Student: A tyrosine on one of the target's helices has several antibody side chains gathered around it. The target is a STAS domain-containing protein from Polaromonas sp., and the binder is an Fv.

Target: MTEAMTNAAPEALIFPDTVTHNEASGCLDLLRSGAQSWQGNDVRIDASALNKFDSSALAVLLQIKREVQSLGKNLTILGLPKQLQELANLYGIQSVLEN

Starting design: VH: QVQLVQSGAEVKKPGSSVKVSCKASGGTLSDLDFSWVRQAPGQGLEWMGWIFPLLGLTNYAQKFQGRVIITADESSNTAYMELNSLKSEDTAVYYCAKLSHGTINDGDSLPSGGLDIWGQGTMVTVSS VL: DIVLTQTPLSLPVSLGDQASISCRSSQSLLSGNGYNYLHWYLQKPGQSPKLLIYKTSERESGVPDRFSGSGSGTDFTLKISRVEAEDLGVYFCSQVHLGARHTFGAGTKLELK

Co-folded model of the target and the binder:
């Protein structure tokens, strides 16, 4: 079985490295397009590059989660920065963003 | 730099409603969350709820559920707290306050989570 | 909701005394990320509350180093090493551990003997 010998990373939509109020609309547009063209039911977003943000990043993630659900798909968010998880916890929405 | 200025004192009858305003300056309302905290005369602080306008989220303390409505108006950069069905025990100073956070960069300390900017308070007196 | 119990409720002091205020939580405030979101506020007579200490031990900007906070889980302490006249007022602990649902202790009045 050669499948166990290939370590191909799962394909994911990329959450940008900077998402503040200025970037939020563009970020959402990119993720929306990616989710609409996504093959399969389990949309994956990799947020591990995110290192500069404000609460707009949470707004984008909440909105894309709603849009993915409206497509009949599930969303998995990978690599959320610790500080963003903490910000989500302060607003009582950490569980909404968990896998 | 952010300042919170509240509306003036009010005298209300039992059974009526009050709506207190909190105008922000030195910041954009959508970038802030606002908590409302009250203090009856000679008493401690009591959290009522908060609003985060950007996320469209509100959260109310159990005690005030069904009686309190917290809203925000971005065009006027103002948050509001409305308390319905007033009783004499609702006589208090009502504060708005801002949760401490902002733009977070890699390597920054975690958000404080405290209420770092407070309005001057609005006295609401409920008497017959 | 999480109940915070402050002791004492009244703390008479002389200027220059050391002061210590306890805040006990009905549940652990230790978050999964390793922080205790326990804060201290000072309300001076006729003023709004002001944030003094956040996340247990971090001093807010402009707060003198005679103030220190400590504790973890359910037991927290605020200490003032040498009380000055501007320190008089009511001290409140508060928490935001569970989903942005804030609660406050009943307050401790620091007052002159």

Tutor: That tyrosine is Y91. Numbering runs sequentially along each chain; antibody residues are marked VH or VL, and the rest are the target's. All structures and outcomes here are computed from a model's rating of the interface, with nothing measured.

Student: VH H101, in CDR-H3, rests against Y91. What does H101L do?

Tutor: It scores level with the starting design and is not kept. Leucine also rests on Y91, so this contact apparently doesn't need histidine's polar ring.

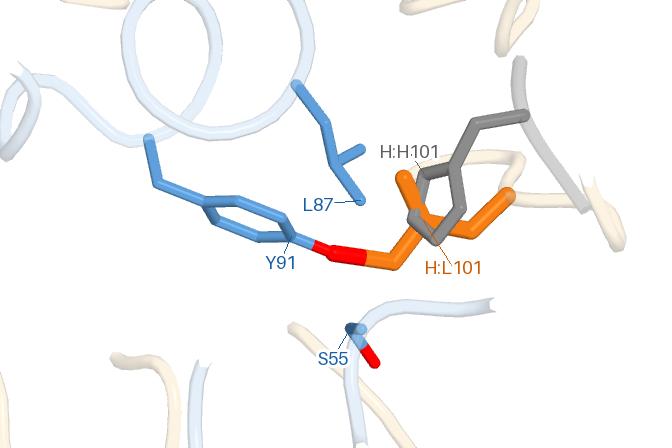
VH H101L near target S55, L87 and Y91, with the old side chain gray, the new one orange and the target's residues blue. Here and below, any dashes link polar atoms that lie close in one sampled model; the text counts only contacts that most of the models share.

Student: VH D31, in CDR-H1, only grazes H21. How about D31S?

Tutor: The ranking hardly moves, so aspartate stays. Serine grazes H21 too, suggesting that the charge matters little here.

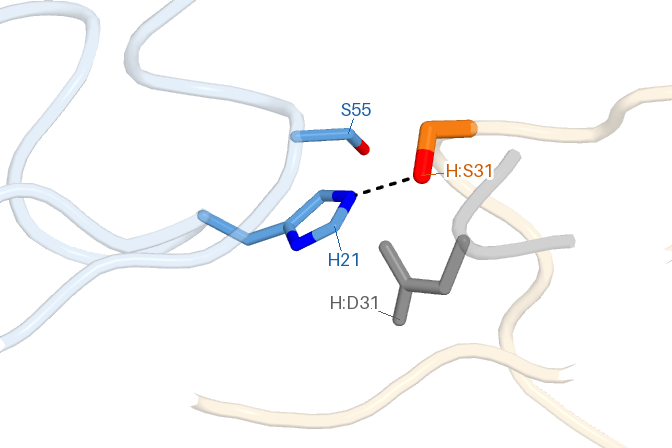
VH D31S with target H21 and S55.

Student: Its neighbor VH S30 has no consistent contact with the target. And S30T?

Tutor: The score is about the same, and the starting design stands. Threonine finds no lasting partner either.

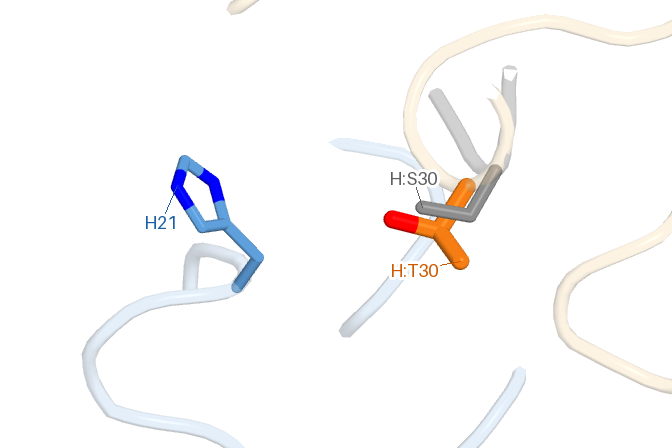
VH S30T with target H21.

Student: In the same loop, VH D33 brushes Y91. What comes of D33P?

Tutor: This mutant is far superior by the score and becomes the best design so far. Proline still only brushes Y91, but VL G99 gains a backbone hydrogen bond with L90, while VL A100 loses its packing on Y91. The local contact doesn't explain so large a gain. Proline may steady the loop, or it may help by removing a charge beside the aromatic ring.

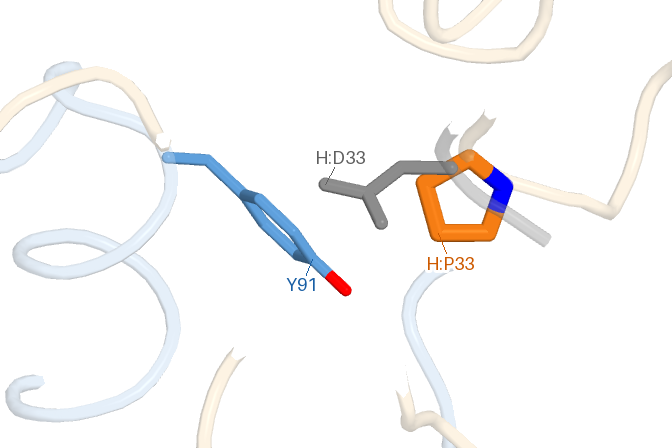
VH D33P with target Y91.

Student: VH D108, in CDR-H3, hydrogen-bonds to Q83 through the backbone. What about D108S?

Tutor: It ranks worse than the best design so far and is dropped. Serine has no stable contact with the target. Aspartate may hold the loop in a shape that allows the Q83 bond.

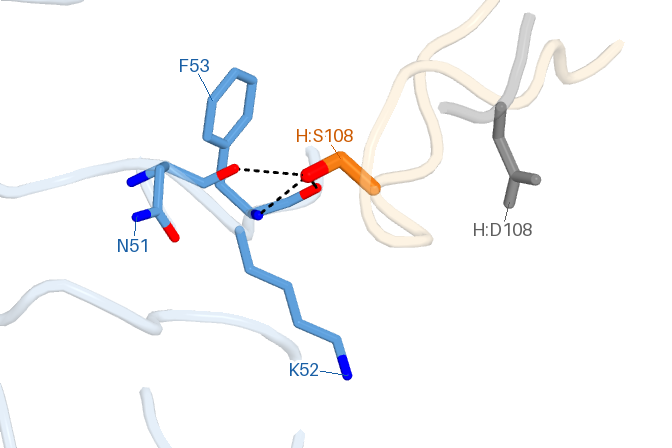
VH D108S with target N51, K52 and F53, the old binder overlaid on the new pose.

Student: Next is VH L55V + G102A + D106E with VL L98R. VH L55 lies against L58, A59 and Y91, and VH G102 skims F53 and D54. VH D106 shares a backbone hydrogen bond with N51, and VL L98 touches G92.

Tutor: The combination scores far below the best design so far and is discarded. VH V55 sits by Q63 and R66, away from the hydrophobic patch, and VL R98 only skims N89. VH A102 and E106 keep the earlier contacts. Leaving the patch is a plausible cause, but no single mutation can be blamed.

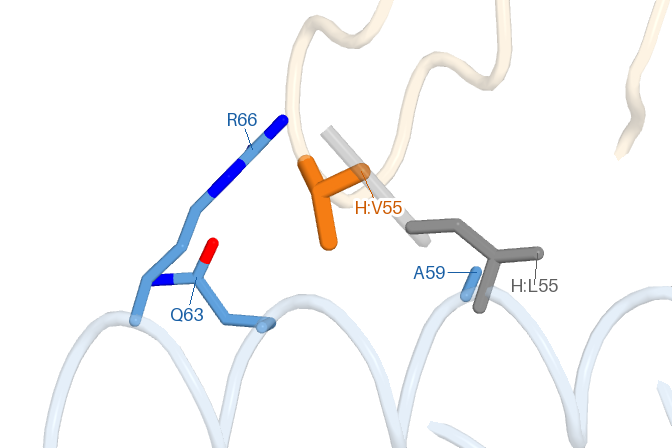
VH L55V with target A59, Q63 and R66, the old binder overlaid on the new pose.

Student: Back to VH D31 and its faint contact with H21. How does D31F fare?

Tutor: It is inferior by the score, so it is left behind. Phenylalanine reaches A24, S25, L28, S56 and V60, but VH L54 loses S55, and VH L55 loses L58 and Y91. Since serine was tolerated, bulk is the likely trouble: the ring seems to make its contacts at the expense of CDR-H2.

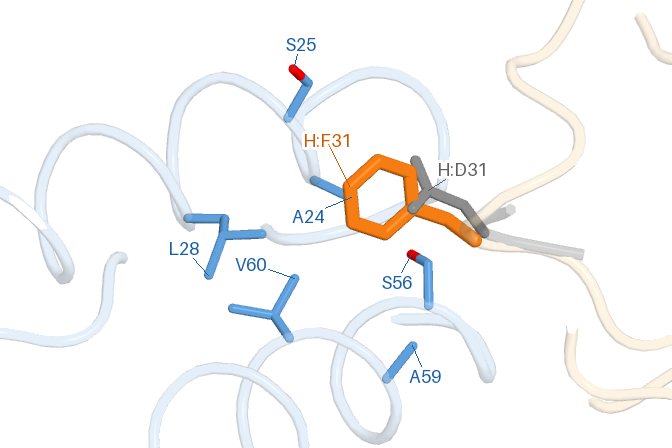
VH D31F with target A24, S25, L28, S56, A59 and V60, the old binder overlaid on the new pose.

Student: In CDR-L1, VL N33 sits against E86. What happens with N33L?

Tutor: It ranks better and takes over as the best design so far. Leucine spans K82, Q83 and E86, and VL S31 and Y37 gain hydrogen bonds to E86, though VH I104 loses Q83. Those target side chains have polar tips but hydrocarbon stems, which probably give leucine a surface to lie on.

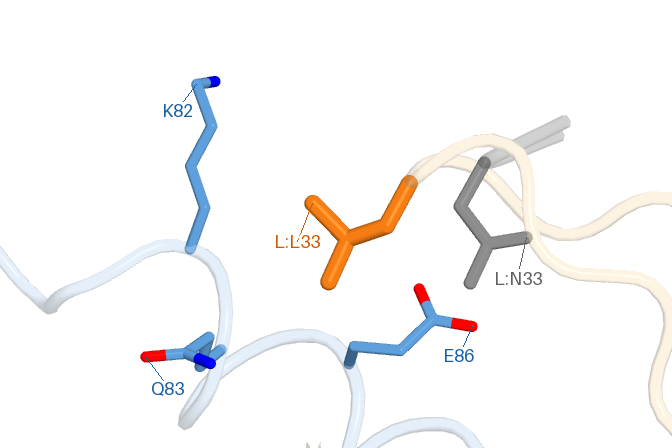
VL N33L with target K82, Q83 and E86.

Student: Consider VH P33I + F52R with VL S31A + G32N. VH P33 brushes Y91, and VH F52 presses on S55 and Y91. VL S31 hydrogen-bonds to E86, which VL G32 just reaches.

Tutor: That mutant ranks far worse and goes no further. Its placement on the target is too uncertain to read contacts from. Replacing an aromatic partner of Y91 with a charge could be costly, as could losing the proline, but the effects can't be separated.

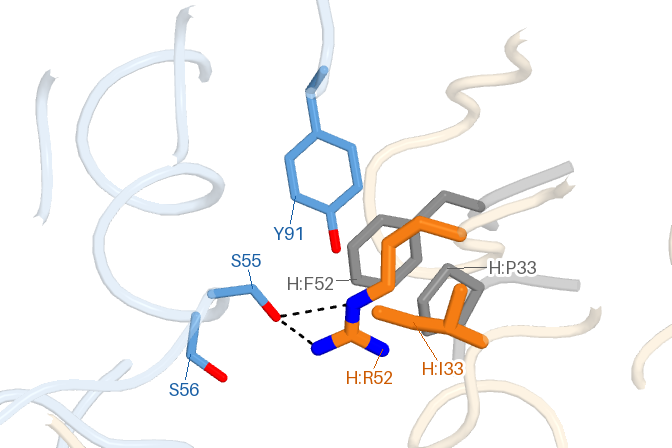
VH F52R + P33I with target S55, S56 and Y91.

Student: VL Y37 hydrogen-bonds to E86. What does Y37L give?

Tutor: A near tie, so tyrosine stays for now. Leucine makes only glancing contact with L90. The E86 bonds from VL Y37 and S31 both go, while VH I104 regains Q83. Those bonds seem dispensable, or their loss is offset.

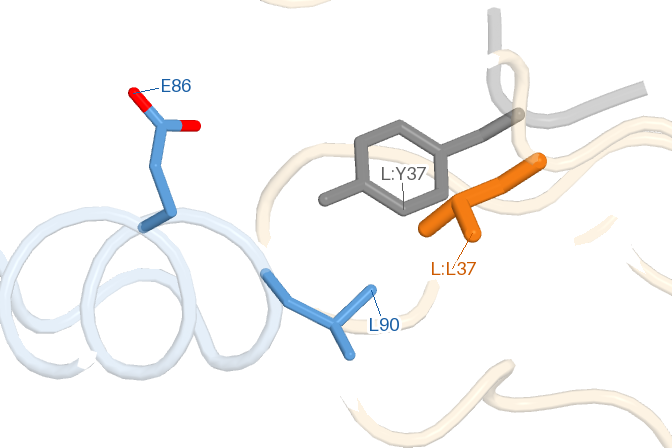
VL Y37L with target E86 and L90.

Student: And VH F52T alone, where the CDR-H2 phenylalanine meets S55 and Y91?

Tutor: By the score it is far inferior, and phenylalanine is retained. Threonine makes no lasting contact, VL G99 and A100 lose their backbone bonds with L90, and VH D31 ends up near the like-charged D54. The large ring probably seats Y91 and helps keep the surrounding loops in register.

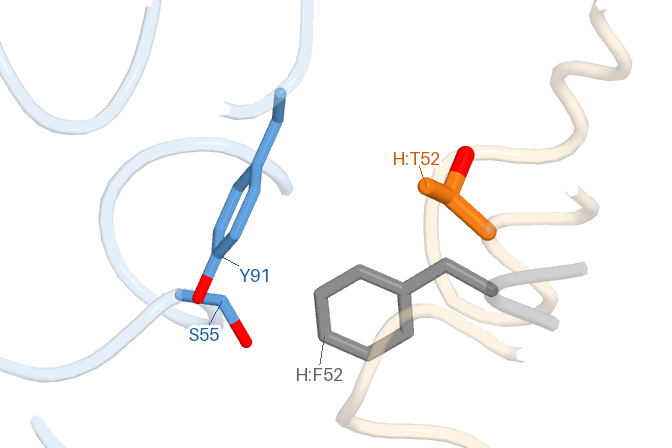
VH F52T with target S55 and Y91.

Student: VH I104, in CDR-H3, packs against F53 and shares a backbone hydrogen bond with it. What about I104E?

Tutor: It scores below the best design so far and is set aside. Glutamate touches T20 and forms a salt bridge with K52, but its contacts with F53 are gone. So are the backbone bonds from VH D106 to N51 and VH D108 to Q83. An exposed charge pair apparently can't replace a hydrophobic contact that keeps the loop aligned.

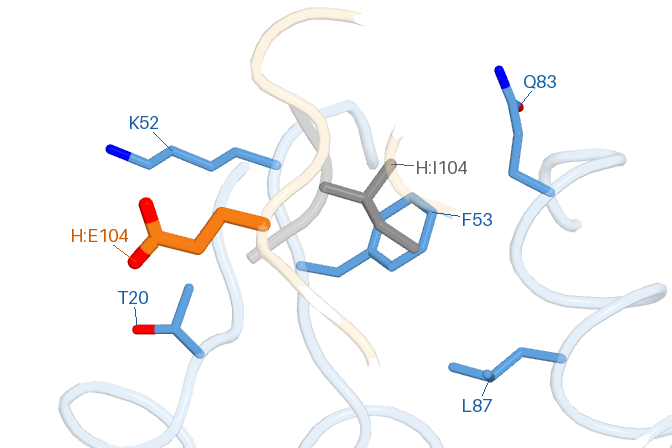
VH I104E with target T20, K52, F53, Q83 and L87.

Student: Returning to VL Y37 and its bond to E86, how does Y37W compare?

Tutor: It ranks about the same and is not adopted. Tryptophan also hydrogen-bonds to E86, and VH I104 regains Q83. With leucine tolerated too, this position looks permissive.

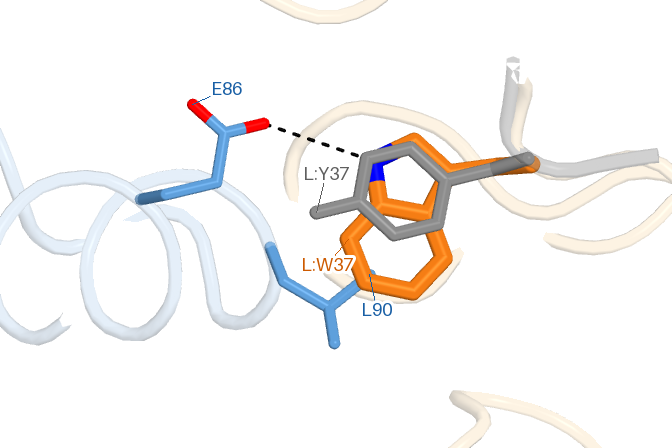
VL Y37W with target E86 and L90.

Student: VH L55, in CDR-H2, nestles among L58, A59, L62 and Y91. What does L55R do?

Tutor: The mutant scores far below the best design so far, so leucine stays. Arginine only grazes Q63 and R66, while VH F52 shifts onto L58 and A59. A charge presumably can't settle in that nonpolar patch. Valine also left it in the earlier combination, so leucine's reach may matter too.

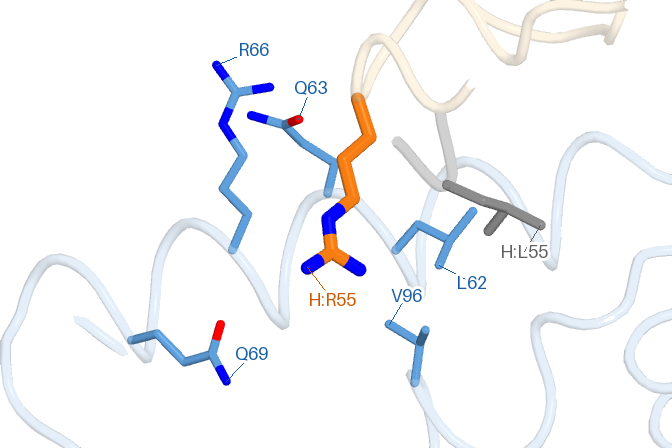
VH L55R with target L62, Q63, R66, Q69 and V96, the old binder overlaid on the new pose.

Student: Now take VH D106N with VL S31N + Y37L + L98S. VH D106 has its backbone bond with N51, VL S31 and Y37 hydrogen-bond to E86, and VL L98 leans on N89.

Tutor: Together they score above the best design so far and are all kept. VH N106 preserves the backbone bond and also packs against N51. VL S98 hydrogen-bonds to both the side chain and backbone of N89. VL N31 rests on E86, VL G32 gains a backbone bond to E86, and VL L37 grazes L90. Pairing serine with polar N89 may help, but the credit belongs to the group; VL Y37L alone was neutral.

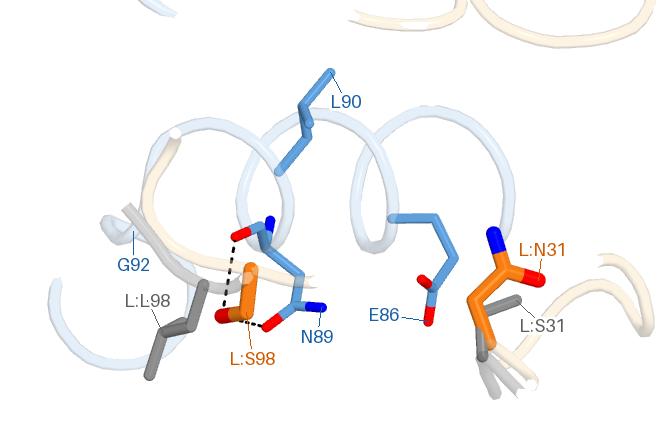
VL L98S + S31N with target E86, N89, L90 and G92.

Student: Which design comes out best overall?

Tutor: That last one, carrying VH D33P + D106N and VL S31N + N33L + Y37L + L98S. It ranks far better than the start, and its predicted interface is confident.

Final design: VH: QVQLVQSGAEVKKPGSSVKVSCKASGGTLSDLPFSWVRQAPGQGLEWMGWIFPLLGLTNYAQKFQGRVIITADESSNTAYMELNSLKSEDTAVYYCAKLSHGTINNGDSLPSGGLDIWGQGTMVTVSS VL: DIVLTQTPLSLPVSLGDQASISCRSSQSLLNGLGYNLLHWYLQKPGQSPKLLIYKTSERESGVPDRFSGSGSGTDFTLKISRVEAEDLGVYFCSQVHSGARHTFGAGTKLELK

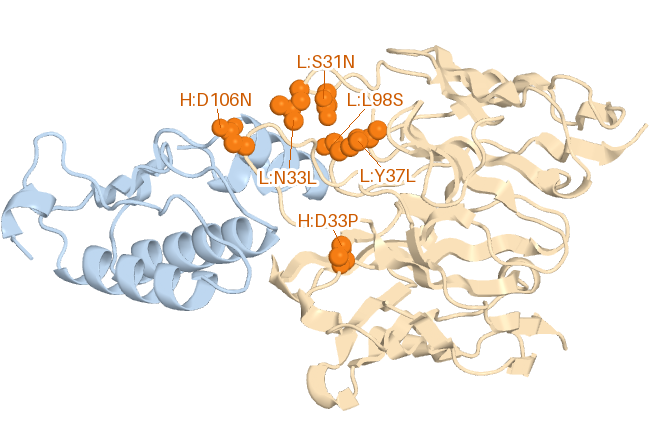
The whole final complex, with the target pale blue, the binder pale orange and side chains that differ from the start as orange spheres.

Student: So what does this target want from a binder?

Tutor: The predictions favor a nonpolar surround for Y91 and the patch at L58, A59 and L62, with an aromatic ring at VH 52 and leucine at VH 55. Nearby, they prefer proline to aspartate at VH 33. Along CDR-H3, they favor a hydrophobic VH 104 against F53, aspartate at VH 108, and intact backbone bonds to N51, F53 and Q83.

On the light chain, they favor leucine at VL 33 across K82, Q83 and E86. The best design also hydrogen-bonds to N89 and L90 through CDR-L3, including a serine at VL 98 that was never tested alone. VH 30, VH 101 and VL 37 tolerate the swaps tried.

The predictions argue against charge at VH 55 or 104, a small side chain at VH 52 and a bulky ring at VH 31. A new contact, even a salt bridge, appears to be a poor trade when it displaces those central ones.